User: How can a nanobody grip a surface where basic side chains and polar helix faces surround an exposed aromatic ring? My target is a four helix bundle protein from Bacteroidota.

Target sequence: MYTYNFEKLEIWQLSKNLTVMIYNTTKDFPDSEKFGITNQLRRAAVSIPTNIAEGVNKTSEKERSRYLQIAYGSSMEVISLLLISNELNYIYSEDLEKCRIIINEISNKINAYNRKLNTHSKS

Starting nanobody, numbered sequentially: QVQLQESGGGLVQAGGSLRLSCATSTHLSSLFAVAWFRQAPGKEREFVAVLNLVVDFTDYANSVKNRFTISRDNAKNTVYLQMNSLKPEDTAVYYCAAEVADLYQSSSLGEINWGQGTQVTVSS

In silico complex, binder last:
């Protein structure tokens, strides 16, 4: 069976795990949020591994960095909405902190990668 | 812009069944989620069911759980709501709503598109 290269990447595995956690955590959000913050969280979470997988398949480092920047933005959106959800009492602080740790690791790995790309001048 | 057309509503006796259809103007693969809502006269619109099209996840309002089933047919670009064991309190206009899958943007705001609605009337 073929294993895609992105499956071997730690940042993709972390983002997949985060996505699963978001789907589970949002299951008990109020019905009024089913097409509100629940849907927003799930879309932002799915966007992270999707853009990592897309980016690593690019031969251009500029294009790869662009997709990783989208994944970074989506990870920030996830933590922002989780913080709001916690203030609204939709999620328990323990679940928020588990996600925060994963999001911090994902964002740090993306920032480190982008720092490497930005040190290579192209004209 | 995604266009949605509901069909399958009508008059049915309590205990009966109906299947609503929500035909979309685009491939279902371009959508993030499709949901059904309903609105009875003098009441606020309420959530009924949702199908997440990216991870094939479903959820239901407690009032319809185990009686209603949301499903899809990708070849027909259609999402269904099978309504069994219908009760007079299920009487409402039923709307489908869809959100486009924009996974390549960092914004959480997706465009929600609504159908025109189909009337379901359950007589006792």
């Amino acid at each position: 069976m073929y294993t895609y290269n992105f499956e071997k990447l730690e940042i993709w595995q972390l983002s997949k795990n985060l996505t699963v956690m978001i789907y589970n955590t949002t299951k008990d959000f109020p019905d009024s949020e089913k097409f509100g913050i629940t849907n927003q969280l799930r879309r932002a979470a799915v966007s992270i591994p999707t853009n990592i997988a897309e980016g690593v398949n690019k031969t251009s480092e500029k294009e790869r960095s662009r997709y990783l920047q989208i994944a970074y933005g989506s990870s920030m959106e996830v933590i922002s909405l989780l913080l709001i959800s916690n203030e609204l009492n939709y999620i328990y602080s323990e679940d928020l902190e588990k996600c925060r740790i994963i999001i911090n690791e994902i964002s740090n790995k993306i920032n480190a990668y982008n720092r490497k790309l930005n040190t290579h001048s192209k004209s | 812009q995604v266009q949605l057309q509901e069909s399958g509503g009508g008059l049915v006796q309590a205990g009966g069944s109906l299947r609503l259809s929500c035909a979309t103007s685009t491939h279902l693969s371009s959508l993030f989620a499709v949901a059904w809502f309903r609105q009875a006269p003098g009441k606020e619109r309420e959530f009924v069911a949702v199908l997440n099209l990216v991870v094939d996840f479903t959820d239901y309002a407690n009032s319809v759980k185990n009686r209603f089933t949301i499903s899809r047919d990708n070849a027909k670009n259609t999402v269904y709501l099978q309504m069994n064991s219908l009760k007079p309190e299920d009487t409402a206009v039923y709307y489908c709503a869809a959100e486009v899958a924009d996974l390549y943007q960092s914004s959480s705001l997706g465009e929600i598109n609504w159908g025109q609605g189909t009337q379901v009337t359950v007589s006792s």

Advisor: It must cover the nonpolar patches while leaving nearby polar groups paired or wet. Every structure and outcome here is a model's prediction, with no binding measured. Each trial modifies the parent sequence, meaning the best design so far.

User: In CDR3, S108 makes a backbone hydrogen bond to target R43, and L109 grazes target Q40 and R43. Do S108Y and L109R compromise recognition?

Advisor: No, predicted recognition improves, and both replacements carry forward. Y108 lies against target R43 and E77, while R109 finds no lasting partner. The ring may add useful surface, though neither replacement is tested alone.

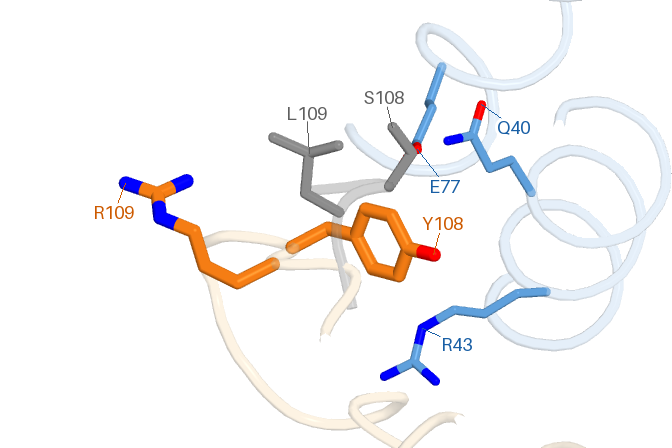
S108Y and L109R near target Q40, R43 and E77, with the old binder overlaid on the new pose, old side chains gray, new ones orange and target residues blue. Dashes in these pictures mark polar contacts in a single prediction; only those that persist from model to model count as bonds in the text.

User: Also in CDR3, E99 hydrogen-bonds to target N39 and pairs with R43. L103 touches target V46, S47 and T50, its backbone bonding to S47 and N51, and Q105 brushes target I70. How does E99M with L103W and Q105G stack up against the parent sequence?

Advisor: Behind it in predicted binding. M99 contacts target F35, N39, Q40 and R43, W103 touches V46 and T50, and G105 still brushes I70. The polar bonds at 99 and 103 disappear, but the contacts single out no culprit.

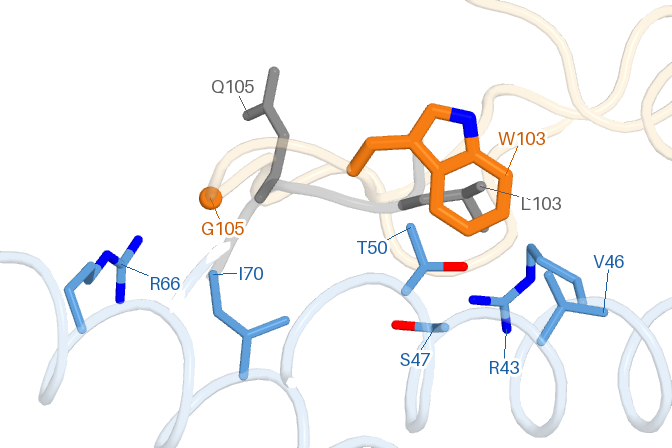
L103W and Q105G near target V46, S47, T50 and I70.

User: N52 in CDR2 hydrogen-bonds to target Y23, E99 holds target N39 and R43, and R109 has no stable contact. Would you keep N52D, E99M and R109G?

Advisor: Keep them; predicted binding improves, making this the parent sequence. D52 preserves the bond, M99 spreads across target F35, N39, Q40 and R43, and G109 skims Q40 and R43. Covering the ring or removing a positive charge near arginine could each help.

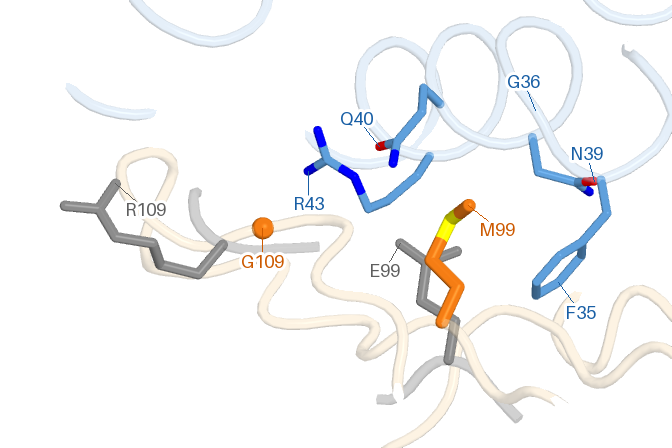
E99M and R109G near target F35, N39, Q40 and R43.

User: V50 in CDR2 and A97 in CDR3 both rest on target F35. Suppose V50D and A97V were introduced. What would happen?

Advisor: Predicted binding would weaken. V97 still meets target F35, but D50 only grazes it and K34, N39 and R42. Putting a carboxylate beside that ring, without a salt bridge, probably costs more in dehydration than it returns.

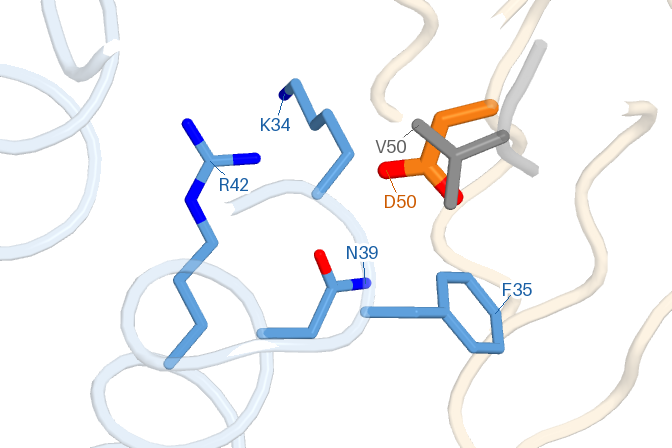
V50D near target K34, F35, N39 and R42.

User: A33 in CDR1 and I112 in CDR3 touch target F35. L103 sits on target V46 and S47, and Y104 on T50, E54 and Y67. Say whether A33L, L103F, Y104K and I112L raise binding.

Advisor: They don't; they lower predicted binding. F103 broadens its contacts and K104 forms a salt bridge with target E54. Both leucines reach target F35, but binder A97 and M99 lose it, so disturbed packing there may outweigh the gains.

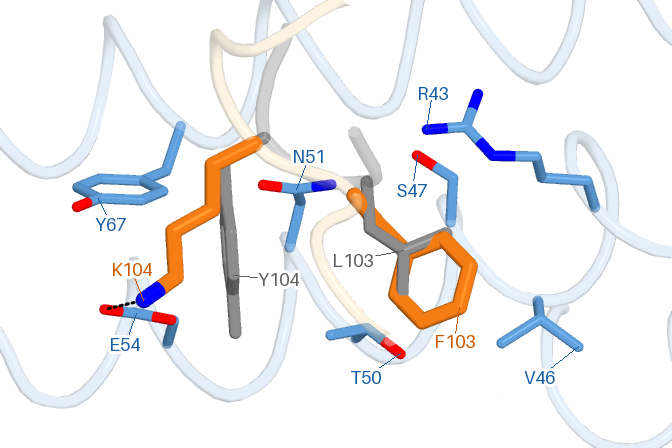
L103F and Y104K near target V46, T50, E54 and Y67.

User: D52 bonds to target Y23, and Y104 leans on target T50, E54 and Y67. Is binding gained or reduced with D52T and Y104A?

Advisor: Sharply reduced, in the prediction. No reliable binding arrangement emerges, so there are no contacts to explain it or apportion blame.

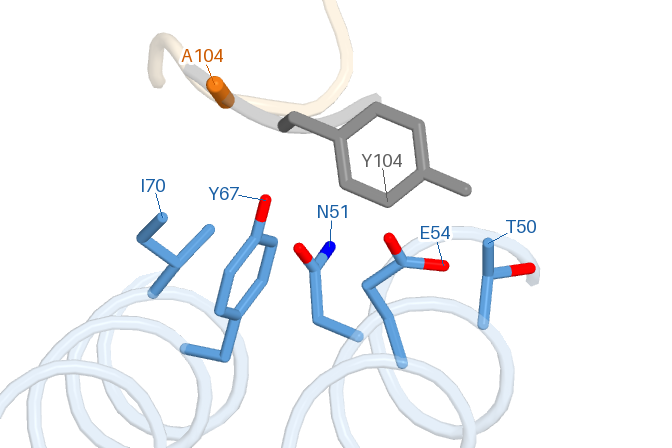
Y104A with target T50, N51, E54 and Y67.

User: Beside D52 and its bond to target Y23, F57 in CDR2 just brushes target R42. Do D52F and F57H compromise recognition?

Advisor: Yes, predicted recognition is severely compromised. F52 contacts target Y23 and R42, and H57 also touches Y23. Phenylalanine cannot hydrogen-bond to the tyrosine hydroxyl, which may contribute to the loss.

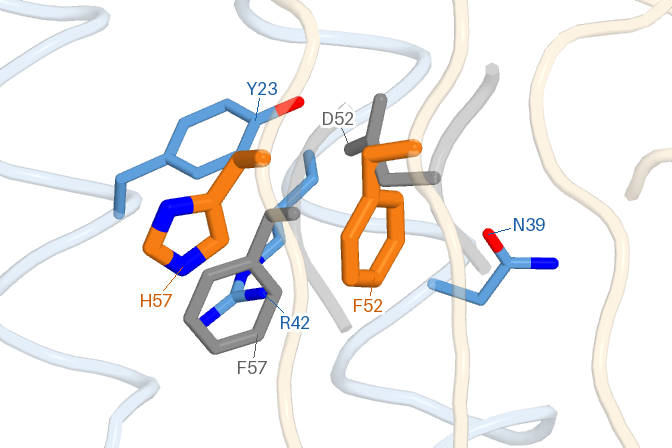
D52F and F57H near target Y23, N39 and R42.

User: V50 touches target F35, and M99 spans target F35, N39, Q40 and R43. How does V50L with M99Y stack up?

Advisor: Roughly level in predicted binding, so the parent sequence stands. L50 keeps target F35, and Y99 keeps F35, N39 and R43. Larger uncharged side chains seem tolerated here, without benefit.

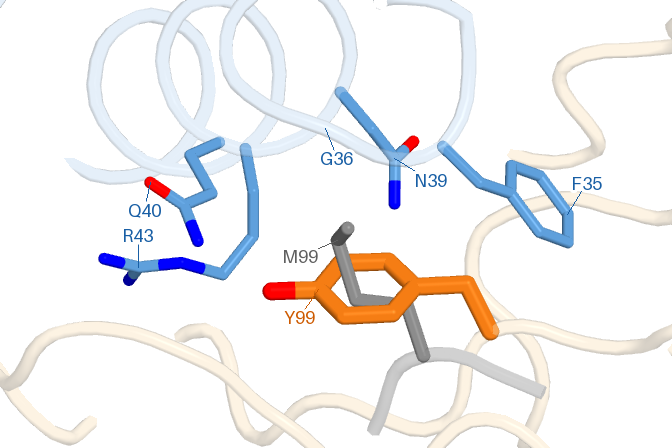
M99Y near target F35, N39, Q40 and R43.

User: Y104 lies against target T50, E54 and Y67. Would you keep Y104G or drop it?

Advisor: Keep it; predicted binding improves, and it joins the parent sequence. The G104 backbone hydrogen-bonds to target N51 and R66, and binder D102 gains a salt bridge with target R43, although L103 loses some contacts. Glycine probably lets the loop settle into a shape worth more than the ring's packing.

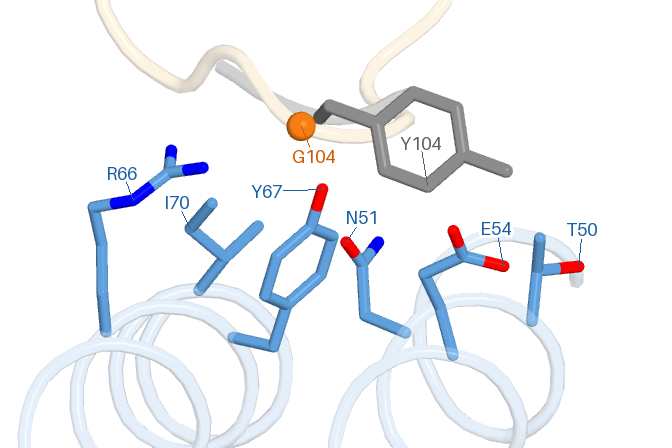
Y104G near target N51, E54, R66 and Y67.

User: D52 bonds to target Y23, V54 in CDR2 touches target V46, M99 covers target F35 and its neighbors, and S107 in CDR3 has no regular partner. Suppose D52E, V54L, M99E and S107G were introduced?

Advisor: Predicted binding would weaken greatly. E52 keeps the bond and pairs with target R42, E99 pairs with R43, L54 keeps V46, and G107 makes only glancing contacts. Yet binder positions 47 and 99 both lose target F35, suggesting that added salt bridges may not repay lost nonpolar cover.

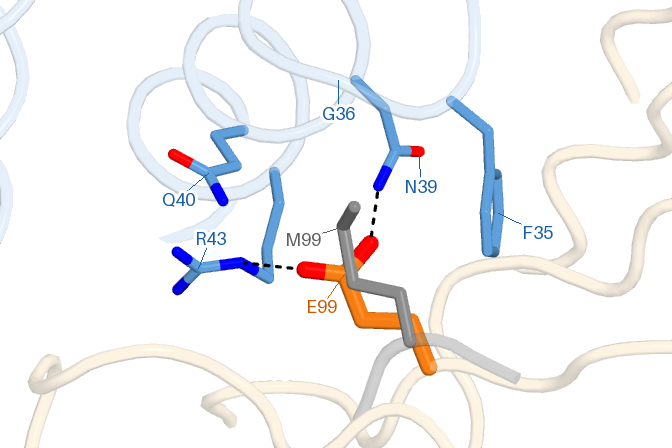
M99E near target F35, N39, Q40 and R43.

User: L103 now touches target T50 and E54. Say whether L103W alone raises binding.

Advisor: It doesn't; predicted binding is about flat, and the parent sequence stays. W103 lies on target V46, S47 and T50, apparently exchanging one patch for another of similar value.

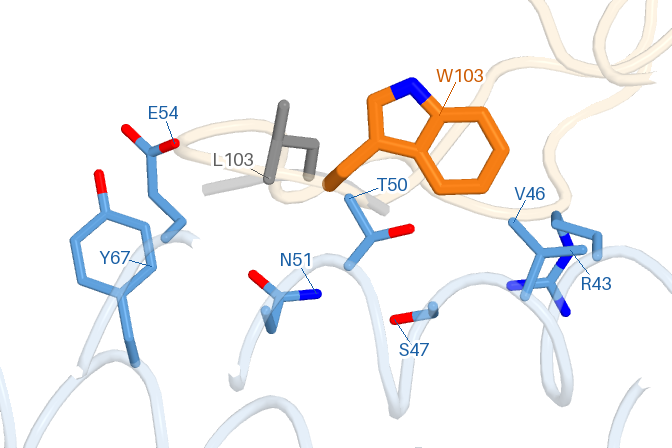
L103W near target V46, S47, T50 and E54.

User: In CDR1, F32 contacts target N39, R42, R43 and V46, and A35 touches target F35. D59 in CDR2 forms a salt bridge with target K34. Is binding gained or reduced with F32M, A35S and D59L?

Advisor: Predicted binding is greatly reduced, and the complex has no dependable geometry. An aromatic ring, a nonpolar contact and a charge pair go together, so any of them could be responsible.

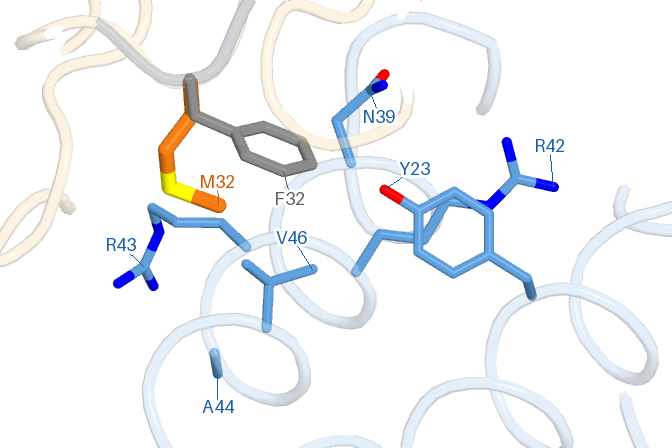
F32M near target N39, R42, R43 and V46, with the variant overlaid on the earlier design's pose.

User: M99 covers target F35, N39, Q40 and R43, while the G104 backbone bonds to target N51 and R66. Do M99D and G104D compromise recognition?

Advisor: Yes, predicted recognition suffers badly, and the nanobody shifts position. D99 touches target F35 and bonds to N39 but loses Q40 and R43, while D104 forfeits the backbone bonds. Reduced coverage and a stiffer loop are both plausible causes.

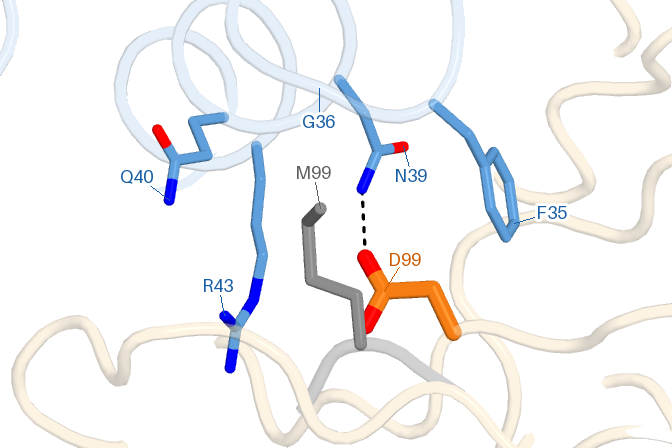
M99D near target F35, N39, Q40 and R43.

User: S30 in CDR1 and T58 in CDR2 make no persistent contact. L103 touches target T50 and E54, and Q105 grazes target I70. How does S30G with T58A, L103W and Q105G stack up?

Advisor: Ahead in predicted binding, and all four carry forward. W103 covers target V46, S47 and T50, G105 takes over the backbone bond to R66, and binder D102 gains a hydrogen bond to S47. G30 and A58 remain unengaged. Tryptophan alone is neutral, so the other replacements probably contribute. L103W and Q105G also appear in an earlier losing trial, with Y104 present, hinting that their effect depends on the surrounding loop.

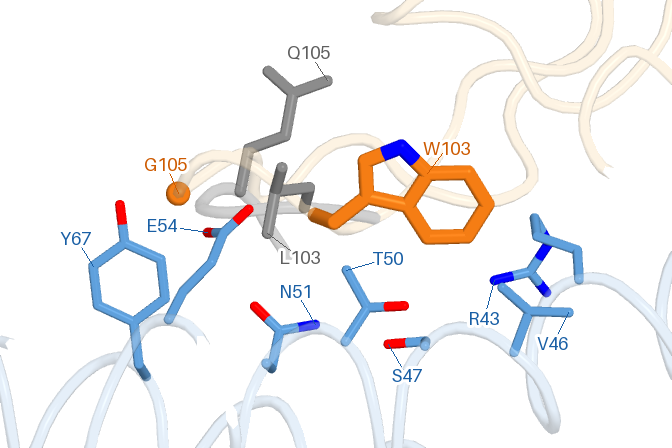
L103W and Q105G near target V46, S47, T50 and N51.

User: V55 in CDR2 touches target Y23. In CDR3, G104, G105 and G110 make backbone bonds to target E54, R66 and Q40, respectively. Would you keep V55L, G104V, G105T and G110D?

Advisor: Drop them; predicted binding suffers heavily, and the nanobody moves. L55 retains target Y23, but all three backbone bonds vanish, as does binder D102's salt bridge with target R43. The loop likely needs at least some of these glycines to hold its fit.

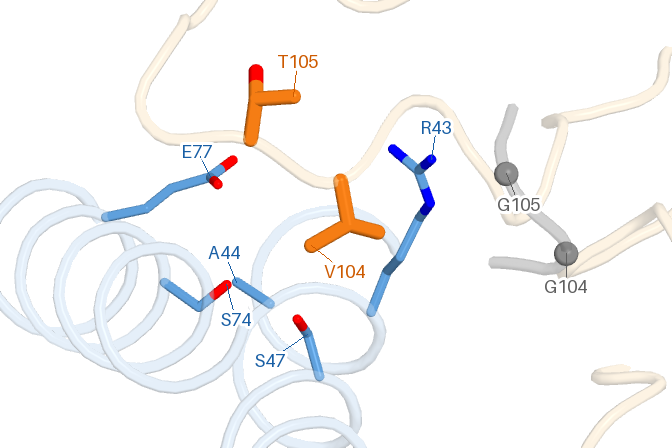
G104V and G105T near target R43, S47, S74 and E77, with the old binder overlaid on the new pose.

User: Which design is best overall, and what does this target want?

Advisor: The best is the parent sequence established by S30G, T58A, L103W and Q105G. It is predicted to bind far better than the start, with a confidently modelled interface.

Final sequence: QVQLQESGGGLVQAGGSLRLSCATSTHLSGLFAVAWFRQAPGKEREFVAVLDLVVDFADYANSVKNRFTISRDNAKNTVYLQMNSLKPEDTAVYYCAAMVADWGGSSYGGEINWGQGTQVTVSS

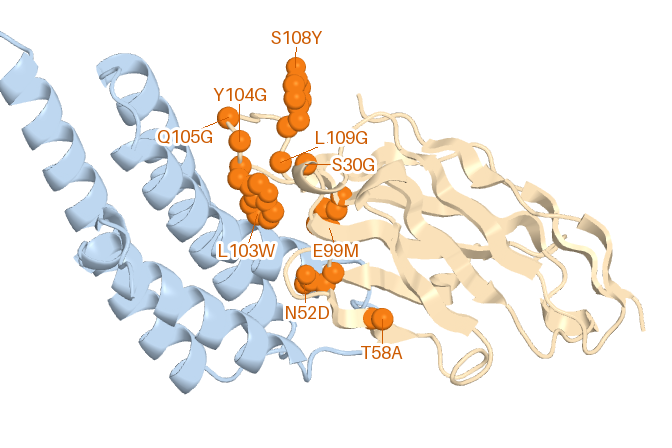
The whole final complex, with the target pale blue, the binder pale orange and side chains that differ from the start as orange spheres.

The predictions favor nonpolar cover for target F35, supplied by binder A35, F37, F47, V50, A97, M99 and I112. Around it, they favor aromatic F32 against target R42 and R43, a short hydrogen-bonding D52 at target Y23, and acidic D59 and D102 paired with target K34 and R43. In CDR3, leucine or tryptophan suits 103, while glycines at 104, 105 and 110 bring the backbone to the helices.

They disfavor acids at 50 and 99, a large hydrophobe at 52, and side chains in place of those glycines. Most of this rests on combined replacements, with Y104G the only improvement isolated by a single one.